The target is FlgN from Planctomycetota, a member of a family of flagellar export chaperones. The sequence used may cover only one domain.

Target sequence: MPEFITELWLEKHAILTDIYELTQHQYTYVENNQIDGVLDILAQKQRLLARLQQVDSRLTRSGDQKGGSAEDTRNIASGLPEVVKACRELLEKIVQVEQECHARLEKRRDAIAAELGQLHEVSRARAAYMGGNAIPGGELDLTL

The site is an extended helical surface, where hydrophobic side chains lie among charged and polar ones. The starting design, a 63-residue minibinder, meets it mainly through its first two helices.

Starting binder sequence: QSWRELLMGDRSGLSIEEKINVALEAPAYAIRPDKRSYLEIKRMEAGSNEELRKKYLEEIKAL

Predicted complex (target, then binder):
């Protein structure tokens, strides 16, 4: 019997390797505030995710078979446990980097929103000052 | 979904905030820790414990 399960896990590993490399580039774009680069990376990752889901569907269908002792022995000898562990390690790294990217993007969004709110408040205060408070005499008002 | 259309399409008309929101909605949170790899490792670690191997195999089949 060919070792289809080990081959599927090897394909999964290759896809996860590509996703991890893109995720590292994503992190760099996030750190440099290059949002268009982030979005381009995310679009590429969506295509790889679709391929990964296809591999997982094939693994589910292969899991319906009951492996005998001989099949398990061949799978172990072909390196199945090592590939499975490598895939898990890649996924954990990807998730960790993604969580950091998400947190940094949230922080940037909040900072931009706060800055725009301050500019709006200054613009309103200046408009009110020009329209209603143009009284000669000079003053210093730091509350605006 | 709206973020997928924007991510895969033309984004030149989006503000920086709208682009950030697309990135926050578009994830990578679709890449979750893979229960299959965890369960497969546990099945192999069970060794000769046939009851435990059967348990994990049933969990894998339920994915």
């Amino acid at each position: 019997m060919p070792e289809f399960i080990t081959e599927l896990w090897l394909e999964k590993h290759a896809i996860l390797t590509d996703i991890y490399e893109l995720t590292q580039h994503q992190y760099t774009y996030v750190e440099n505030n290059q949002i268009d680069g982030v979005l381009d990376i995310l679009a590429q990752k969506q295509r790889l995710l679709a391929r990964l889901q296809q591999v997982d569907s094939r693994l589910t269908r292969s899991g319906d078979q009951k492996g005998g002792s001989a099949e398990d022995t061949r799978n172990i000898a072909s390196g199945l446990p090592e590939v499975v562990k490598a895939c898990r390690e890649l996924l954990e790294k990807i998730v960790q980097v993604e969580q950091e990217c998400h947190a940094r993007l949230e922080k940037r969004r909040d900072a931009i929103a706060a800055e725009l709110g301050q500019l709006h408040e200054v613009s309103r205060a200046r408009a009110a000052y020009m329209g209603g408070n143009a009284i000669p005499g000079g003053e210093l008002d730091l509350t605006l | 979904q709206s973020w997928r259309e924007l991510l895969m399409g033309d984004r030149s008309g989006l503000s920086i905030e709208e682009k950030i929101n697309v990135a926050l909605e578009a994830p990578a949170y679709a890449i979750r820790p893979d229960k299959r790899s965890y369960l497969e490792i546990k099945r192999m670690e069970a060794g000769s414990n046939e009851e435990l191997r059967k348990k994990y195999l049933e969990e894998i089949k339920a994915l």

All structures and changes in binding described here are computed, and none has been checked by experiment. Each mutant is made from the working design, the best binder so far, and compared with it. Mutated residues belong to the binder, and the partners they touch belong to the target.

## Mutant 1: L63M

Leu63, at the binder's C terminus, only grazes target Thr60. The mutation is predicted to be neutral and is not kept. Methionine finds no steady partner, consistent with a position that contributes little.

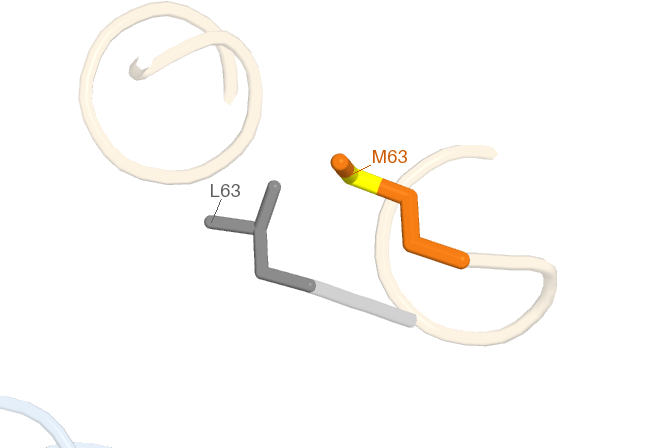
L63M, with the old binder laid onto the new pose and no target residue near enough to draw; close-ups show old side chains in gray, new ones in orange and target residues in blue. In every panel, a dashed line is a polar contact in that particular model; only those that persist from model to model count as bonds in the text.

## Mutant 2: L24S + A30V + R43G

Leu24 packs against target His102, Leu105, Glu106 and Arg109, Ala30 has no steady partner, and Arg43 forms a salt bridge with Asp72. Predicted affinity decreases, and the starting design stays. The pose shifts: Ser24 makes only a backbone hydrogen bond to His102, Val30 brushes Leu49 and Glu98, and Gly43 has no lasting contact. Lost packing at position 24 is a plausible but unisolated cause.

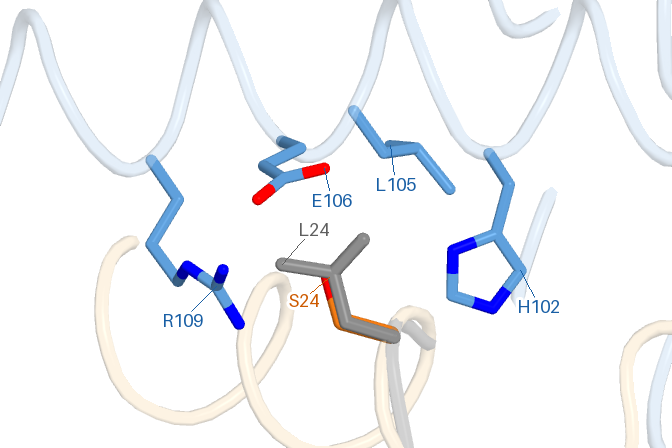
L24S beside target His102, Leu105, Glu106 and Arg109.

## Mutant 3: Y29F + E40D

Tyr29 rests on target His102, and Glu40 on Trp9 and Val84. Predicted affinity is essentially unchanged, so neither mutation is adopted. Phe29 retains the His102 contact, while the shorter Asp40 loses both partners. The tyrosine hydroxyl and the glutamate's packing both appear dispensable.

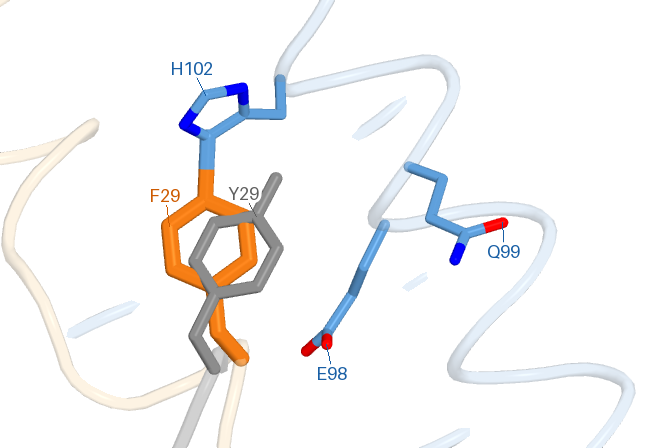
Y29F with target Glu98, Gln99 and His102.

## Mutant 4: E40G + S48D + N49D

Glu40 lies against target Trp9 and Val84, whereas loop residues Ser48 and Asn49 make no steady contact. The predicted effect is positive, and this becomes the working design. Gly40 hardly reaches Trp9, and neither aspartate engages the target. The pose shifts, however, so that binder Ser37 hydrogen-bonds to target Lys12 and Asp56, and binder Tyr38 packs on Leu91. Removing the glutamate side chain may let the helix reseat, though the three mutations cannot be separated.

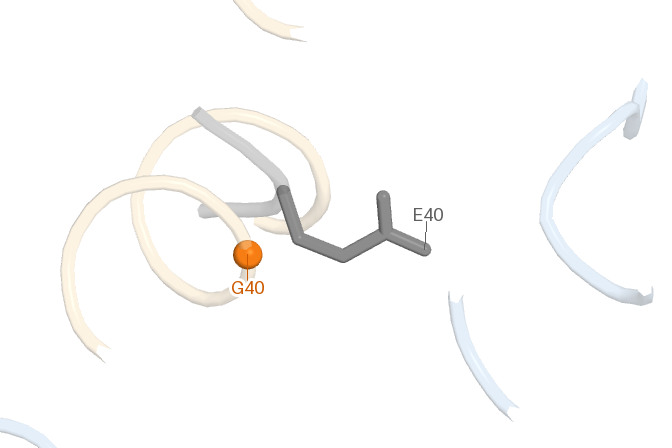
E40G, with the old binder laid onto the new pose and no target residue close enough to show.

## Mutant 5: Y38W + E45A

Tyr38 packs on target Leu91, and Glu45 both packs and pairs its charge with Arg88. The mutant comes out far behind in the prediction and is dropped. Trp38 touches Arg88 and Leu91, but Ala45 cannot form a salt bridge, and the shifted pose loses binder Ser37's bonds to Lys12 and Asp56. The bulkier ring, the missing charge or both could be responsible.

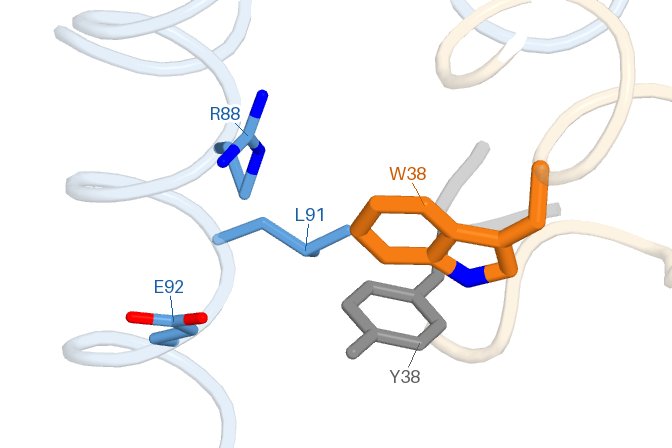
Y38W among target Arg88, Leu91 and Glu92.

## Mutant 6: E45D

This mutation shortens Glu45, the partner of target Arg88, while preserving its charge. Predicted affinity decreases sharply, and glutamate is retained. Asp45 holds no steady contact, the pose moves, and binder Ser37 again loses its hydrogen bonds. The acid probably needs glutamate's length to reach the arginine.

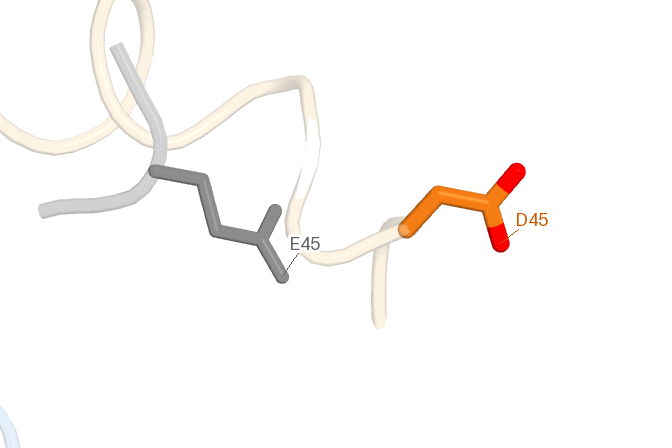
E45D, with the old binder laid onto the new pose and no target residue within drawing range.

## Mutant 7: A23V

Ala23 faces target Ile35, Val38, Leu39, Leu42 and Leu105 but scarcely touches them. The mutation is predicted to be beneficial and enters the working design. Val23 packs against Leu42 and Leu105, and binder Ala30 and Ile31 gain backbone hydrogen bonds to target Gln46 and Lys45. Valine's two additional carbons likely fill hydrophobic space that alanine leaves empty.

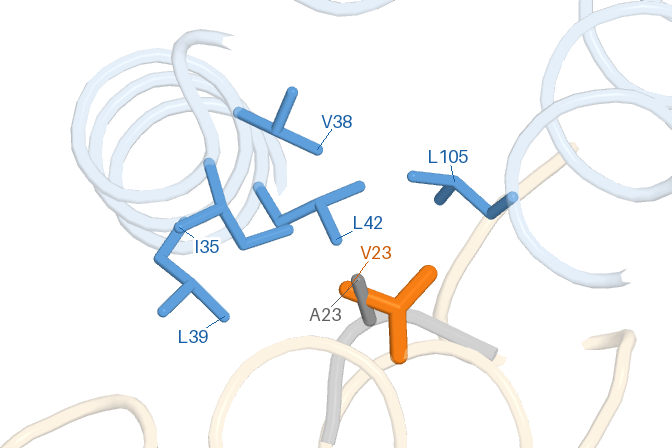
A23V facing target Ile35, Val38, Leu39, Leu42 and Leu105.

## Mutant 8: M8F + P27I

Met8 packs on target Ala43, and Pro27 has no steady partner. Predicted affinity increases, and both mutations are carried forward. Phe8 covers Ala43 and Gln46, while Ile27 reaches Leu42 and His102. Binder Val23 adds contacts with Ile35 and Val38, although the backbone bonds gained in mutant 7 disappear. Broader hydrophobic packing may explain the gain, as may removal of a proline from a helix, but neither mutation is tested alone.

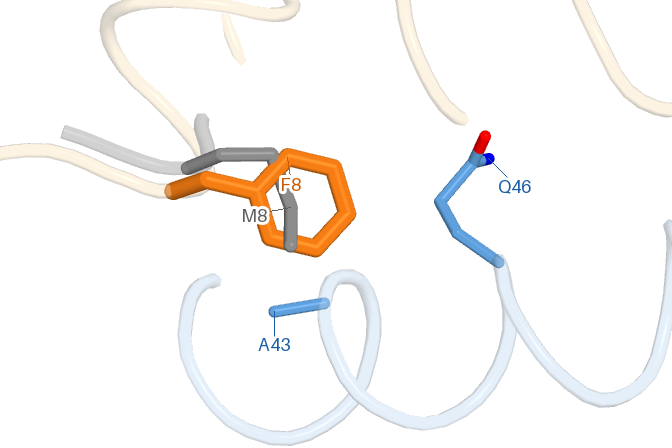
M8F next to target Ala43 and Gln46.

## Mutant 9: R11K + A30L + R53L

Arg11 packs on target Leu39 and forms a salt bridge with Asp40. Ala30 lightly touches Leu49 and Glu98, and Arg53 grazes Gly63. The predicted effect is strongly negative, and the set is discarded. Lys11 keeps Leu39 but loses the salt bridge. Leu30 packs on Leu49, and Leu53 on Leu80 and Pro81, in a shifted pose. The added hydrophobic contacts apparently do not offset the disruption, whose source is unresolved.

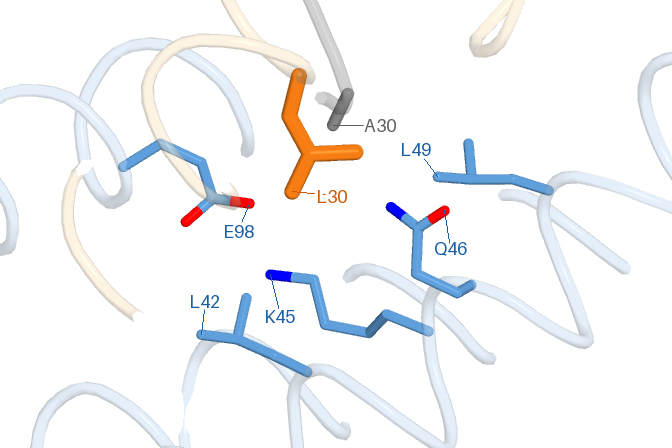
A30L with target Leu42, Lys45, Gln46, Leu49 and Glu98.

## Mutant 10: I27K + R43H

Ile27 packs on target Leu42 and His102. Arg43 now lies on Gly63, bonds to the Thr60 backbone and pairs with Asp64. Predicted affinity is lower, leaving the working design unchanged. Lys27 keeps His102 and gains a salt bridge and hydrogen bond to Glu98 but gives up Leu42, while His43 only skims Gly63. A charge may suit the hydrophobic edge at position 27 poorly, though the losses at position 43 confound this reading.

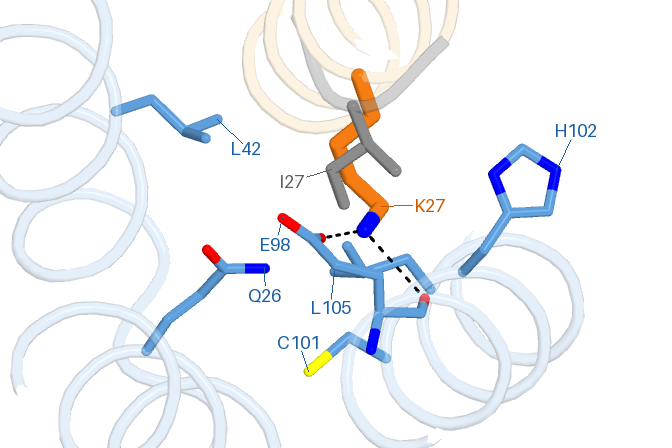
I27K with target Gln26, Leu42, Glu98, Cys101, His102 and Leu105.

## Mutant 11: F8T

Phe8 covers target Ala43 and Gln46. The mutant comes out level in the prediction, and phenylalanine stays. Thr8 makes only a glancing contact with Ala43, suggesting that the ring's packing adds little.

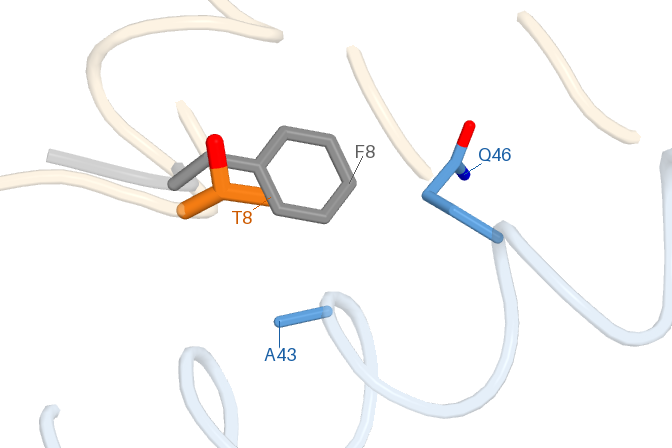
F8T near target Ala43 and Gln46.

## Mutant 12: R36K + S37A

Arg36 is only loosely in touch with target Asp56, Ser57 and Thr60, whereas Ser37 hydrogen-bonds to Lys12 and Asp56. The pair is predicted to be highly deleterious and is not kept. Lys36 has no steady partner, and Ala37 trades the hydrogen bonds for packing on Leu91. Loss of the serine hydroxyl is a likely explanation, although it is not isolated.

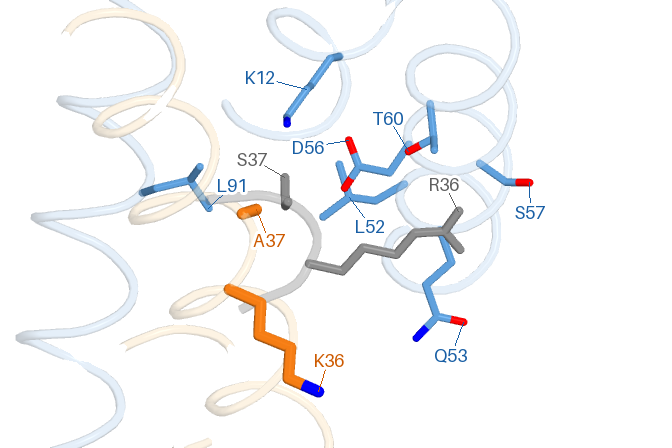
S37A and R36K with target Lys12, Leu52, Gln53, Asp56, Ser57, Thr60 and Leu91.

## Mutant 13: K19Q + S37H + Y38F

Lys19 packs on target Ile35 and Leu39 and pairs with Asp36. Ser37 bonds to Lys12 and Asp56, and Tyr38 lies on Arg88, Leu91 and Glu92, hydrogen-bonding to the last. Predicted affinity is much lower, so the working design stands. Gln19 retains only Leu39, and Phe38 loses Arg88 and the hydrogen bond. His37 still bonds to both partners and adds packing on Leu52 and Leu91. The lost polar interactions or histidine's bulk could account for the decline.

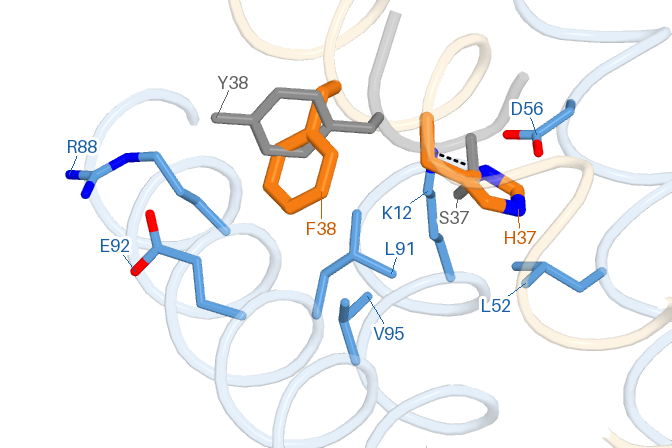
S37H and Y38F with target Lys12, Leu52, Asp56, Arg88, Leu91, Glu92 and Val95.

## Mutant 14: K19L + I20W + M44I

Lys19 contacts target Ile35, Leu39 and Asp36. Ile20 sits among Ile35, Leu105, Arg108 and Arg109, and Met44 packs on Trp9, Leu80 and Val84. The predicted effect is severely negative, and nothing is carried forward. The mutant cannot be placed reliably on the target, so its contacts offer no explanation. Crowding by tryptophan and loss of the Asp36 salt bridge are possibilities.

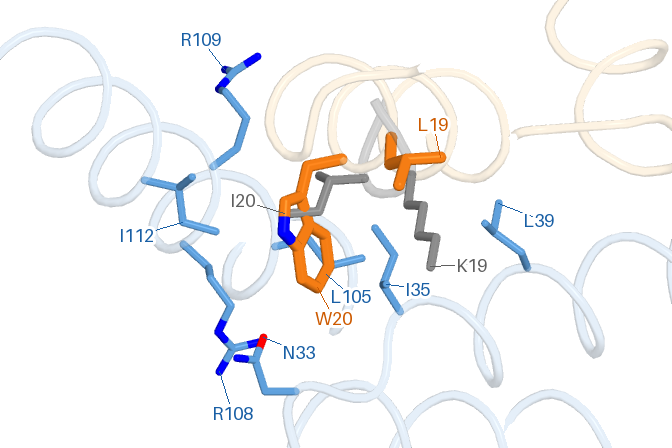
I20W and K19L with target Asn33, Ile35, Leu39, Leu105, Arg108, Arg109 and Ile112.

## Mutant 15: V23A + S37M

Val23 packs on target Ile35, Val38, Leu39, Leu42 and Leu105, while Ser37 bonds to Lys12 and Asp56. This mutant falls well behind in the prediction and is set aside. Ala23 hardly meets its hydrophobic neighbors, and Met37 packs on Leu52 and Leu91 without the hydrogen bonds. Mutant 7 suggests that the return to alanine contributes, and methionine may add to the cost.

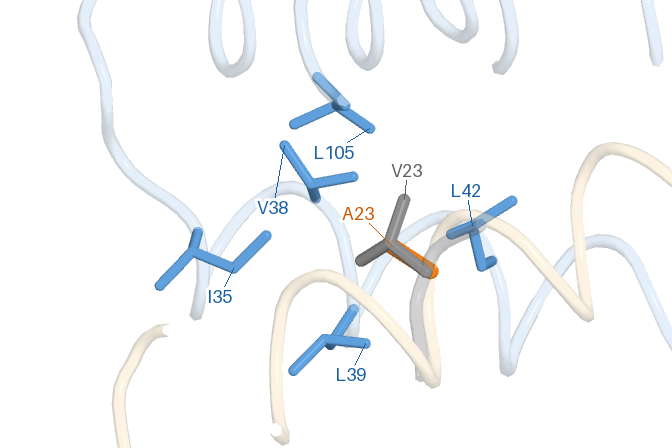
V23A facing target Ile35, Val38, Leu39, Leu42 and Leu105.

## Mutant 16: E45A

Glu45 forms a salt bridge with target Arg88. Its replacement is predicted to be deleterious and is not adopted. Ala45 has no steady contact, and no other interface change appears. Together with E45D, this points to a need for both charge and reach.

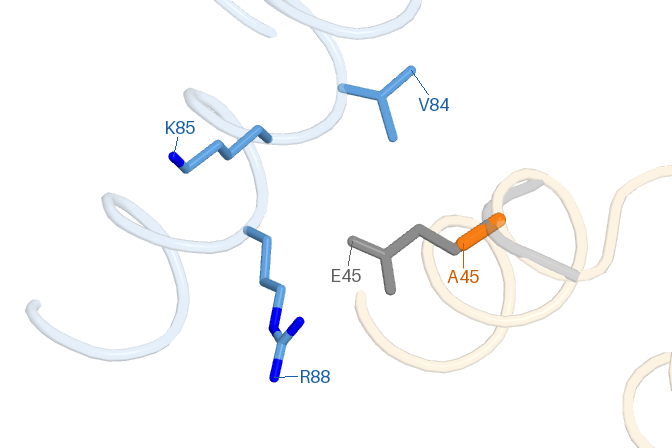
E45A with target Val84, Lys85 and Arg88.

## Mutant 17: L24I + R43Y

Leu24 packs on target His102, Glu106 and Arg109, and Arg43 engages Thr60, Gly63 and Asp64. Predicted affinity holds steady, and the working design is retained. Ile24 exchanges His102 for Leu105, while Tyr43 only brushes Gly63. Position 24 seems to accept either aliphatic shape, and Arg43's polar contacts appear expendable, which makes I27K the stronger suspect in mutant 10.

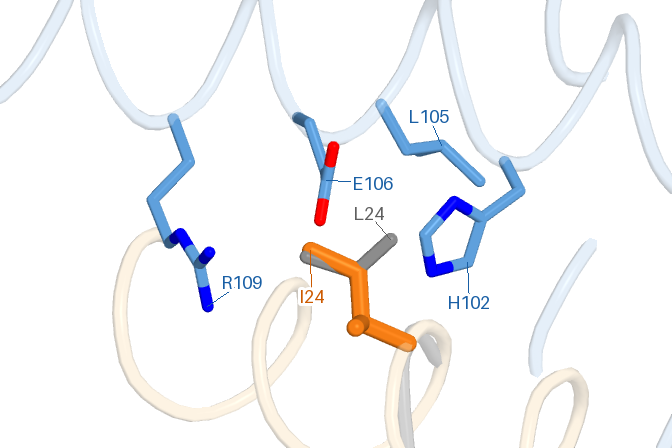
L24I beside target His102, Leu105, Glu106 and Arg109.

## Mutant 18: F8L

Phe8 rests against target Ala43 and Gln46. The change is predicted to be neutral and is not taken up. Leu8 preserves both contacts. Since threonine is also tolerated, this position appears permissive.

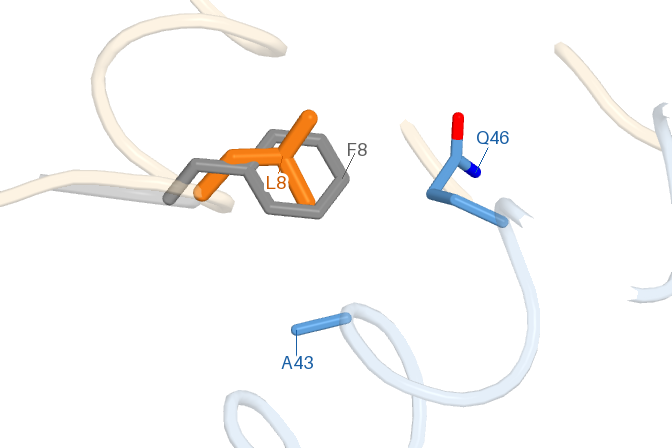
F8L next to target Ala43 and Gln46.

## Mutant 19: I20R + N21H + I41F

Ile20 packs on target Ile35, Leu105, Arg108 and Arg109, and Asn21 hydrogen-bonds to Arg109. Ile41 lies among Trp9, Lys12, Cys87 and Arg88. Predicted affinity decreases greatly, and the mutant is dropped. The binder takes a different pose, with Arg20 on Ile112 and Leu116 and paired with Glu115, His21 on Leu116, and Phe41 on Leu49 and Gln53. An arginine beside two target arginines, or a bulky ring at position 41, may disfavor the original placement.

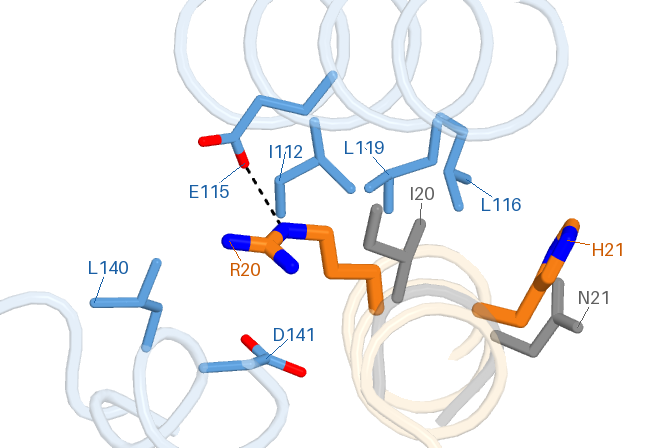
I20R and N21H, with the old binder laid onto the new pose, near target Ile112, Glu115, Leu116, Leu119, Leu140 and Asp141.

## The best design and the target's preferences

The best design is mutant 8, which carries M8F + A23V + P27I + E40G + S48D + N49D. It comes out far ahead of the starting design in the prediction, with a confidently modelled interface.

Final binder sequence: QSWRELLFGDRSGLSIEEKINVVLEAIAYAIRPDKRSYLGIKRMEAGDDEELRKKYLEEIKAL

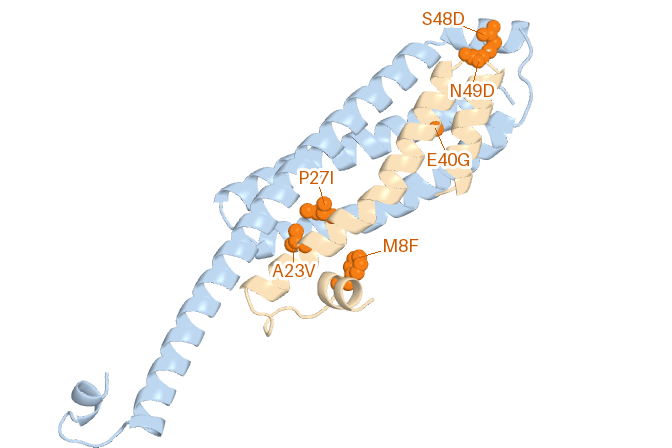
The final complex, with the target in pale blue, the binder in pale orange and side chains that differ from the start as orange spheres.

The predictions favor medium-sized aliphatic side chains against the target patch formed by Ile35, Val38, Leu39, Leu42 and Leu105. Valine at binder position 23 has the most direct support, with Leu7, Ile20, Ile27 and leucine or isoleucine at 24 packing around it. Binder Ile41 and Met44 cover a second patch around target Trp9.

The favored polar contacts depend on geometry as well as charge. Binder position 45 calls for glutamate to reach target Arg88. Evidence from combined mutations also supports a small hydrogen-bonding serine at 37 for target Lys12 and Asp56, Arg11 and Lys19 for target Asp40 and Asp36, and Tyr38 for target Glu92. Binder positions 8, 43 and 63 appear more tolerant.

The predictions argue against shortening or neutralizing binder Glu45 and shrinking Val23. Less certainly, they disfavor positive charge at 20 or 27, large rings at 20 or 41, and exchanging polar anchors for extra hydrophobic contact.